# Fitting a nanobody to a DUF3052 domain-containing protein

A surface that mixes nonpolar, polar and charged groups poses a chemical problem for a binder. Burying hydrocarbon is favorable, but each polar group stripped of water needs a new partner. Here the surface belongs to a DUF3052 domain-containing protein from Actinomycetota, and the binder is a 119-residue nanobody. All structures and binding effects described below are computed predictions, not measurements.

Target sequence: MLLVNAPQSLPLDGDACDDGRPEPYDVILLFCPDAAALREGFAAARERLARDGGLWVCWPKRSSGVATDLSENPVRDHGLAQGLVDNKVCAVDETWSGLRFVYRLRDR

Starting nanobody: QVKLEESGGGLVQAGRSLRLSCAASEHLSNYFALGWFRQAPGKERESVAVIFNIGGLTSYADSVKGRFTISRDNAKKTLYLQMNSLKPEDTAVYYCAAAGLSRRYGDSWGQGTQVTVSS

In silico complex, binder last:
């Protein structure tokens, strides 16, 4: 599992697991406080993703009080434009939401 | 503030099993990660097992892989550590902790629960 742009070090003494380890990763979490972060980080994360893996794009919930230009629809639109498809939405924690992207079956 | 309380420790012979419990004051889904940590006398505290809110993913220290299993019961607000095939080197105080993306593991350690494995 790879964490990209996490707001703090997590979860093993604050370090992300397998940061410099062999690719590809089965699970990637890309933390995007805004649309600029999403545009900057999505393609690189996709390239490190295993073909049967999931890329979670995470953004601040409205209830978090953090100003953001992201919500589920803009995130979905970006991932679809980048050639992946979404298949799950859920809370990541009390302040972050996540949308899971996967390679289309024909691209695996 | 979340309150976490560890229980289930004790003295056991090598090769036996224990199950640790960690009772939480809040829903477990409020945390990005939940973990078990341990500290032996004269050593630094180390991560033992972590379970993530996303997809139920887990991570284990190499020294416990295949022997320990982390799990959770959201309805009971309880985190578990099943410890099988215990070894003397597993002797430590065991702690549970929760982390959100705004909270770190080390923000509040409880007293822990002592596990002592005799040969």
């Amino acid at each position: 599992m790879l964490l990209v742009n996490a707001p703090q070090s997590l979860p093993l003494d604050g370090d992300a697991c397998d940061d410099g380890r062999p690719e590809p990763y089965d699970v990637i979490l890309l933390f995007c406080p805004d649309a600029a972060a999403l545009r900057e980080g999505f393609a690189a994360a996709r390239e490190r993703l295993a073909r049967d893996g999931g890329l979670w794009v995470c953004w601040p919930k409205r209830s978090s009080g953090v100003a953001t230009d992201l919500s589920e629809n803009p995130v979905r639109d970006h991932g679809l434009a980048q050639g992946l498809v979404d298949n799950k939405v859920c809370a990541v924690d009390e302040t972050w939401s996540g949308l899971r992207f996967v390679y289309r079956l024909r691209d695996r | 503030q979340v309150k976490l309380e560890e229980s289930g420790g004790g003295l056991v012979q090598a090769g036996r099993s224990l199950r640790l419990s960690c009772a939480a004051s809040e829903h477990l889904s409020n945390y990005f990660a939940l973990g078990w940590f341990r500290q032996a006398p004269g050593k630094e505290r180390e991560s033992v097992a972590v379970i993530f809110n996303i997809g139920g993913l887990t991570s284990y220290a190499d020294s416990v892989k295949g022997r320990f299993t982390i799990s959770r019961d959201n309805a009971k607000k309880t985190l578990y550590l099943q410890m099988n095939s215990l070894k003397p080197e597993d002797t430590a105080v065991y702690y549970c902790a929760a982390a959100g993306l705004s909270r770190r593991y080390g923000d509040s350690w409880g007293q822990g629960t002592q596990v002592t494995v005799s040969s």

Numbering is sequential along each chain. All mutations are in the binder, whose recognition loops are CDR1, CDR2 and CDR3. Each mutant is made from, and compared with, the best design so far. At first this is the starting nanobody, which cannot be placed reliably on the target.

## N53->L

Introducing N53->L brings a decline in predicted binding. The mutation replaces a CDR2 amide with a hydrocarbon of similar size, giving up side-chain hydrogen bonding. Neither design has a dependable binding geometry, so no particular contact can be blamed.

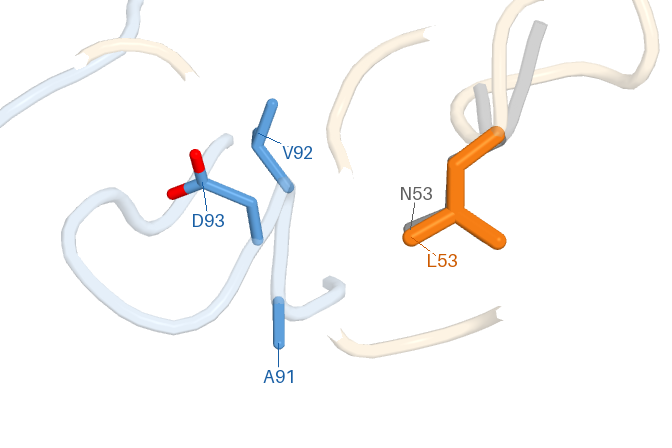
N53->L is shown with target A91, V92 and D93, the old side chain in gray, the new in orange and target residues in blue. The close-ups each come from a single predicted structure, whose polar contacts are dashed; the text goes by what most predictions agree on, which may be fewer bonds.

## L57->R/L101->E

Mutant L57->R/L101->E is predicted to be affinity-lowering. Leucines in CDR2 and CDR3 both become charged, which would make them costlier to bury. The placement remains uncertain, and the two effects cannot be separated.

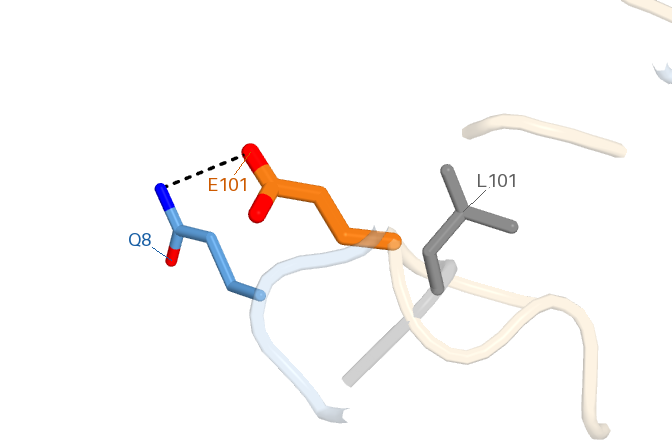
L101->E is shown with target Q8, the earlier binder overlaid on the mutant's pose.

## Y31->N/A99->P

Swapping in Y31->N/A99->P is expected to leave the nanobody a weaker binder. CDR1 loses an aromatic ring, while proline restricts the CDR3 backbone. There are no reliable contacts to show which matters.

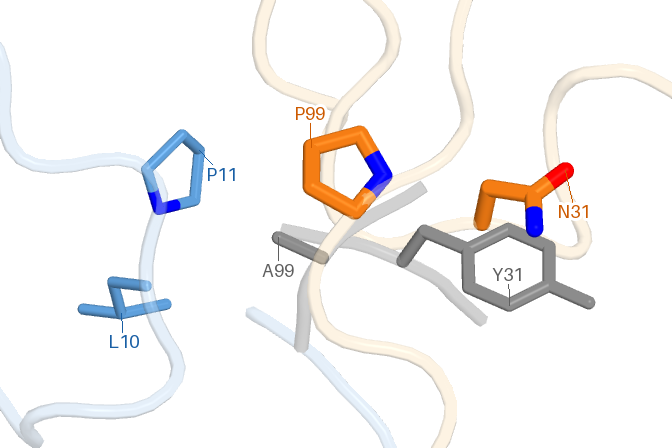
Y31->N/A99->P is shown with target L10 and P11.

## L101->W/R104->F

For L101->W/R104->F, modelled binding is weaker than that of the best design so far. CDR3 gains large aromatic side chains and loses a positive charge, yet the added nonpolar surface does not settle the binder on the target.

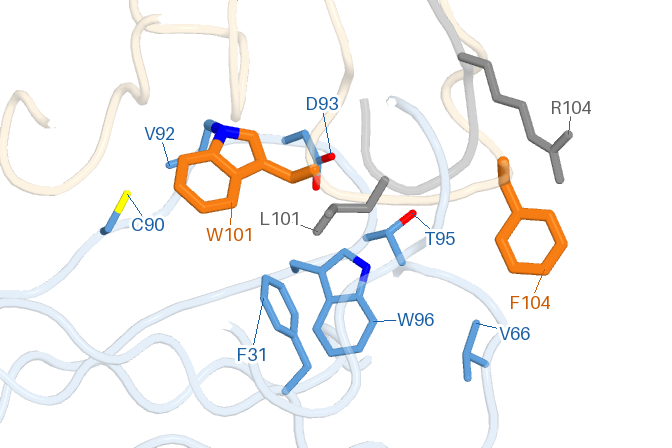
L101->W/R104->F is shown with target F31, V92, D93 and W96, among others.

## A33->I

The predicted affinity conferred by A33->I roughly equals that of the best design so far. A CDR1 methyl group grows into a branched hydrocarbon, but the binding geometry stays unresolved. The starting nanobody is retained.

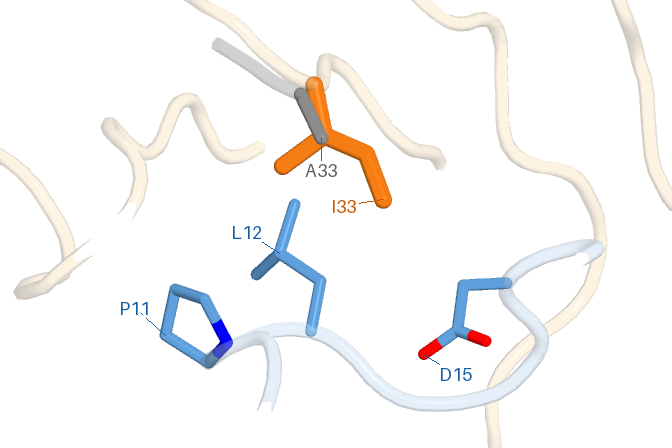
A33->I is shown with target P11, L12 and D15.

## R104->E

Introducing R104->E produces a decline in computed binding. This reverses a charge in CDR3 and shortens the side chain. Arginine may offer more suitable electrostatics, although neither structure identifies a partner with confidence.

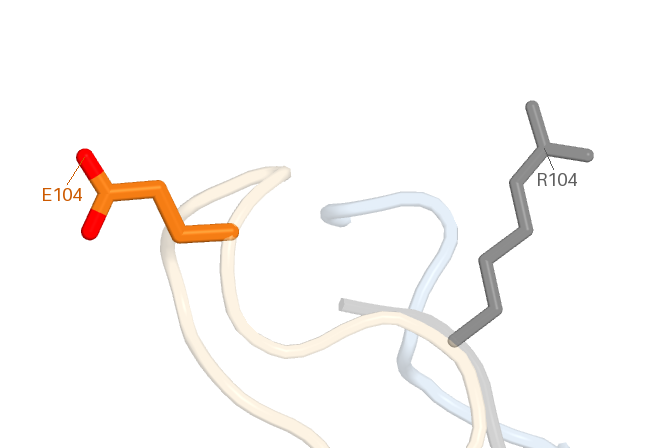
R104->E is shown with the earlier binder overlaid on the mutant's pose and no target residue close enough to draw.

## N30->S/N53->F

Mutant N30->S/N53->F is computed to lower affinity. CDR1 receives a smaller polar residue, and CDR2 an aromatic one. The result echoes N53->L, but the accompanying mutation and uncertain placement prevent a firm attribution.

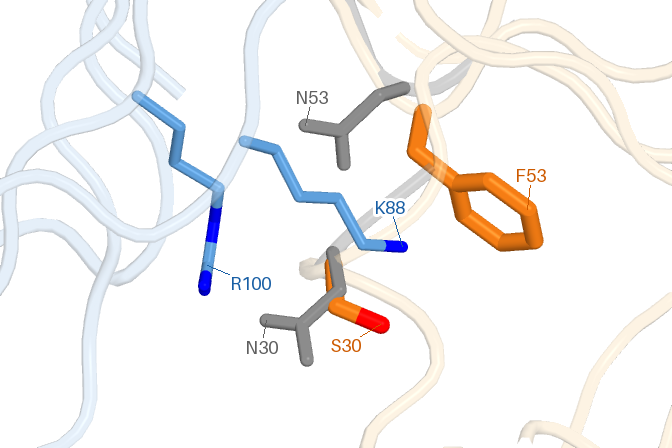
N30->S/N53->F is shown with target K88 and R100, the earlier binder overlaid on the mutant's pose.

## F52->I/Y105->F

Swapping in F52->I/Y105->F gives a weaker predicted binder. CDR2 exchanges a flat ring for a branched chain, and CDR3 loses a hydroxyl. No trustworthy interface is available to explain the decline.

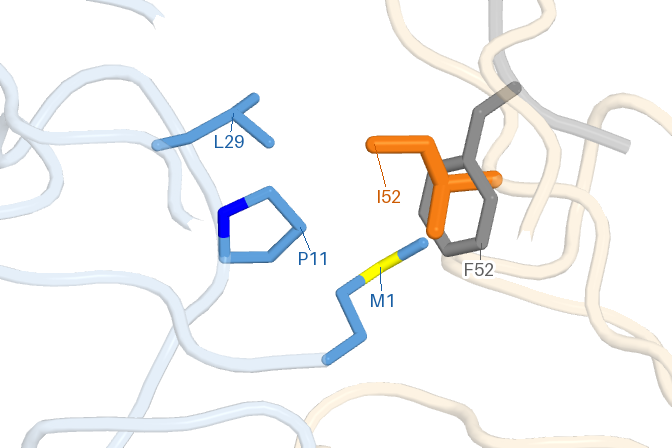
F52->I is shown with target M1, P11 and L29.

## R103->M

With R103->M, predicted binding is weaker than that of the best design so far. Methionine keeps a long, flexible chain in CDR3 but lacks the charged guanidinium. That group may be useful, though its surroundings are undefined.

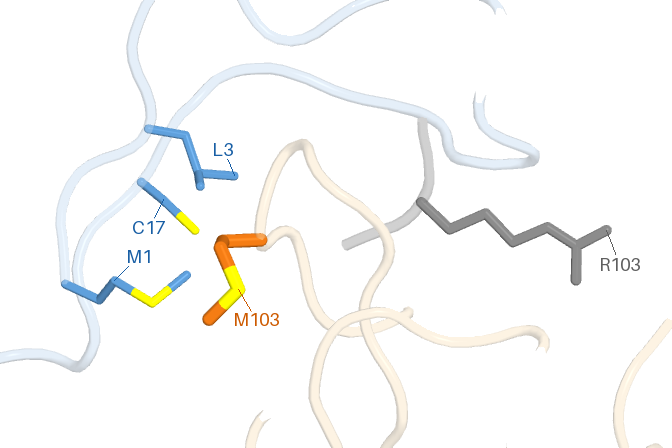
R103->M is shown with target M1, L3 and C17, the earlier binder overlaid on the mutant's pose.

## N30->H/L101->E

The modelled affinity of N30->H/L101->E trails that of the best design so far. An imidazole enters CDR1, and a carboxylate again replaces the CDR3 leucine. Charge may be unwelcome there, but neither E101 mutant isolates it or docks convincingly.

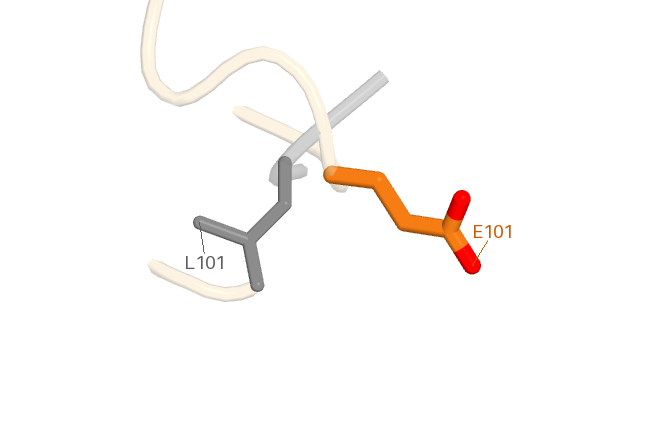
L101->E is shown with the earlier binder overlaid on the mutant's pose and no target residue within drawing range.

## L101->Y/S102->V

Introducing L101->Y/S102->V leads to a decline in expected binding. Adjacent CDR3 residues both become bulkier, which might crowd the loop, but the placement is too uncertain to tell.

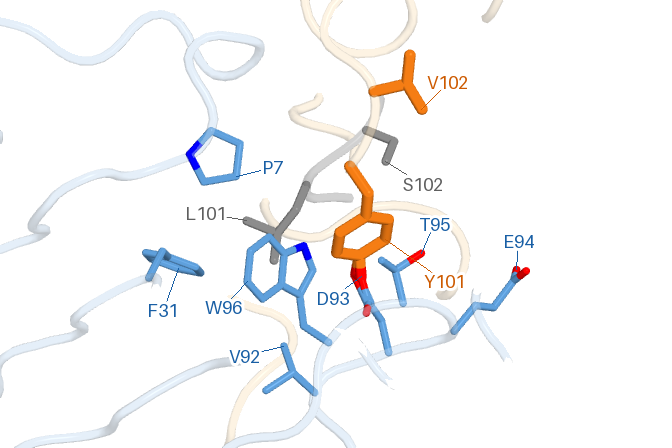
L101->Y/S102->V is shown with target P7, F31, V92 and W96, among others.

## F32->P/L101->I

Mutant F32->P/L101->I is predicted to lower affinity. Proline removes an aromatic ring and constrains CDR1, while isoleucine moves the branch point of the CDR3 side chain toward the backbone. Without a settled geometry, the cause stays open.

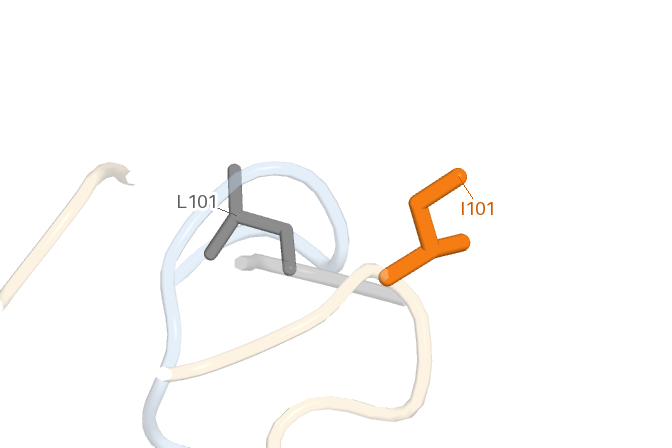
L101->I is shown with the earlier binder overlaid on the mutant's pose and no target residue nearby.

## L101->I/D107->T

Swapping in L101->I/D107->T yields a stronger predicted binder, now with a defined placement. In CDR3, I101 rests against target P11, F31 and W96, and its backbone hydrogen-bonds to target Q8 and D93. T107 only grazes target L12. Isoleucine may fit this nonpolar patch well, or losing the aspartate's charge may help; neither mutation is isolated. Both are carried forward.

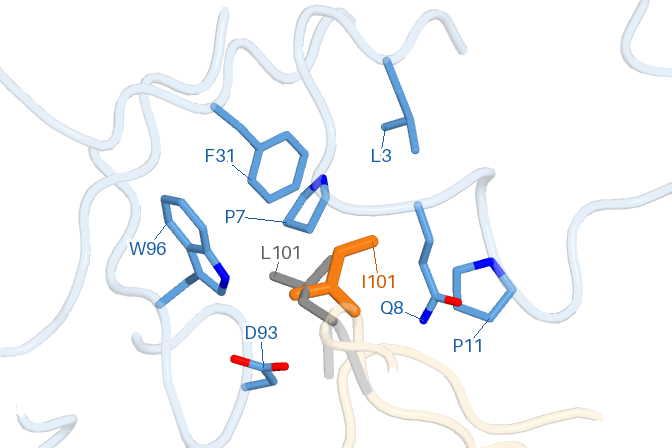
L101->I is shown with target Q8, P11, F31, D93 and W96, among others.

## L57->I/I101->W

For L57->I/I101->W, modelled binding is far weaker than that of the best design so far. Before the change, binder L57 lies against target M1 and V27, and I101 occupies the nonpolar patch; afterward, the binder has no reliable placement. Tryptophan may be too large for that patch, although altered branching in CDR2 could also contribute.

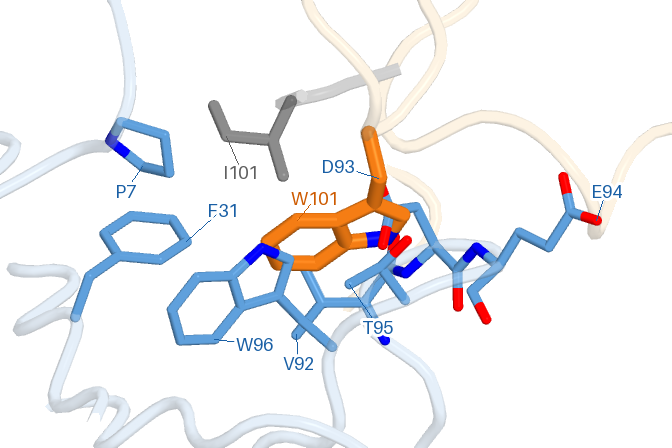
I101->W is shown with target P7, F31, V92 and W96, the mutant overlaid on the earlier design's pose.

## N53->D

The predicted affinity conferred by N53->D falls far behind that of the best design so far. Binder N53 hydrogen-bonds to the backbone of target A91 and V92 and leans on V92, whereas the mutant cannot be placed dependably. Aspartate has nearly the same shape but is charged and lacks the amide donor, so it probably pairs poorly with backbone carbonyls.

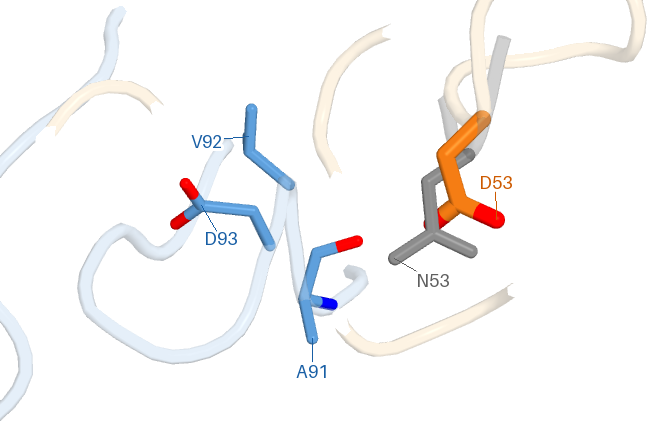
N53->D is shown with target A91, V92 and D93.

## G55->E

Introducing G55->E brings an improvement in computed binding. The CDR2 glycine only brushes target W56 and K88. Glutamate reaches along target W56 and R100, hydrogen-bonding to the first and forming a salt bridge with the second. These partners plausibly repay the cost of dehydrating the carboxylate. Elsewhere, binder S47 meets target D13, while binder F32, F52 and N53 lose packing against target P11, L10 and V92, respectively. The mutation is kept.

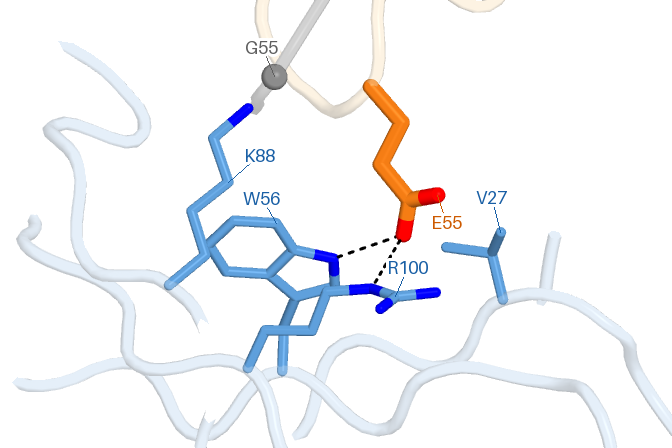
G55->E is shown with target V27, W56, K88 and R100.

## I101->E

Mutant I101->E is predicted to be affinity-lowering. Isoleucine contacts target P7, L10, F31, D93 and W96, with backbone hydrogen bonds to Q8 and D93. Glutamate retains only a glancing contact with D93, and binder E55 loses its packing against target R100. A carboxylate seems ill suited to a nonpolar patch bordered by another acid, and I101 stays.

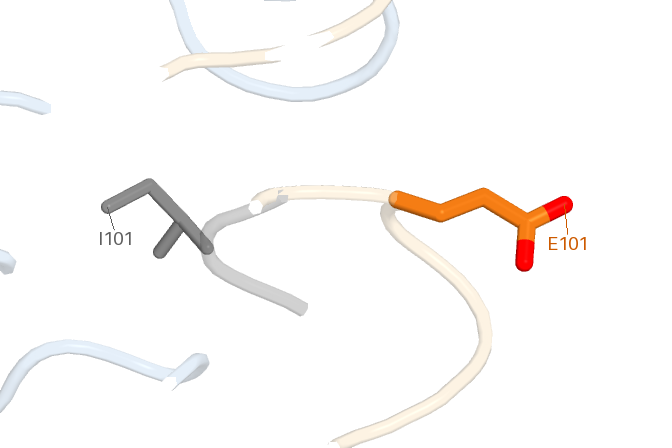
I101->E is shown with the earlier binder overlaid on the mutant's pose and no target residue near enough to draw.

## A33->I/L34->M

Swapping in A33->I/L34->M is expected to make the nanobody a far stronger binder. In CDR1, A33 contacts target L12, whereas I33 covers both P11 and L12. Binder L34 skims L12, and M34 has no persistent target contact. Binder F32 gains packing against target F31 and D93, as does framework F37 against target P11. Binder N53 loses its hydrogen bond to target A91, and E55 its packing against target R100.

Greater nonpolar burial may explain the gain. However, A33->I alone makes little difference in the starting nanobody, so the benefit may depend on M34 or on the mutations already kept. Both are carried forward.

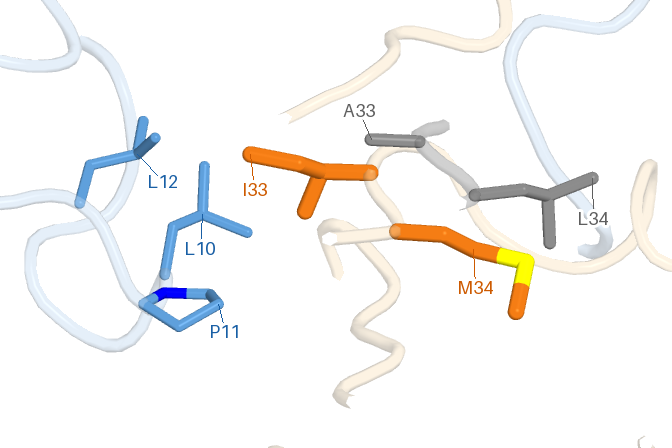
A33->I/L34->M is shown with target L10, P11 and L12.

## L57->I/S102->G

With L57->I/S102->G, predicted binding is weaker than that of the best design so far. I57 preserves leucine's contacts with target M1 and V27, while G102 loses serine's faint contact with target T95 and W96. Binder I33 and F37 lose packing against target P11, and I101 against target V92. New contacts, from binder F37 to target L12 and binder F52 to target A16 and C17, apparently do not compensate. Either altered branching or a more flexible CDR3 could cause this shift, and neither mutation is kept.

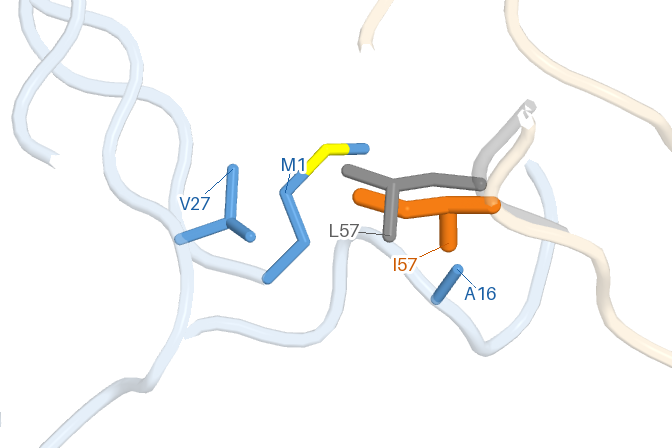
L57->I is shown with target M1, A16 and V27.

## A33->I/L34->M/G55->E/L101->I/D107->T

The best design overall combines these mutations. It is predicted to bind far better than the starting nanobody, with moderate confidence in the modelled interface.

Final nanobody: QVKLEESGGGLVQAGRSLRLSCAASEHLSNYFIMGWFRQAPGKERESVAVIFNIEGLTSYADSVKGRFTISRDNAKKTLYLQMNSLKPEDTAVYYCAAAGISRRYGTSWGQGTQVTVSS

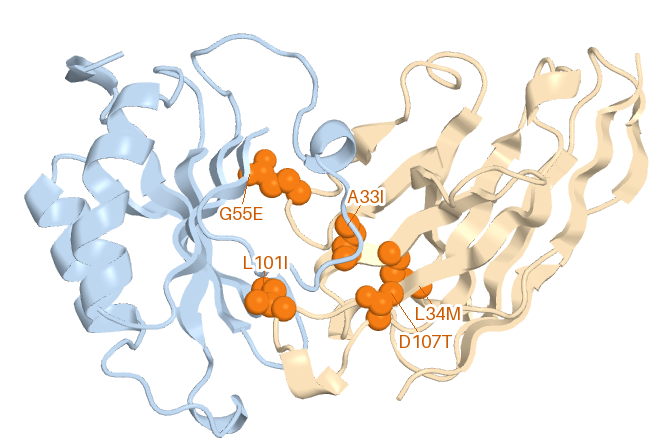
The final complex is shown with the target in pale blue, the binder in pale orange and the mutated side chains as orange spheres.

The predictions favor a binder that covers this target's nonpolar patches with closely fitting side chains. Binder position 101 suits isoleucine, set against target P7, F31, V92 and W96 and introduced together with T107. In CDR1, aromatic F32 spans target L10, L29, F31 and V92, while I33, accompanied by M34, covers target P11 and L12. Binder F52, I54 and L57 extend this hydrophobic surface through CDR2.

Polar groups are favored where they find specific partners: a neutral amide at binder position 53 for the backbone of target V92, and a glutamate at 55 for target W56 and R100. The predictions argue most directly against acids at binder positions 53 and 101 and, in the starting nanobody, against R103->M and R104->E. Aromatic residues at 101, proline at 32 and isoleucine at 57 also warrant caution, although each appears only alongside another mutation.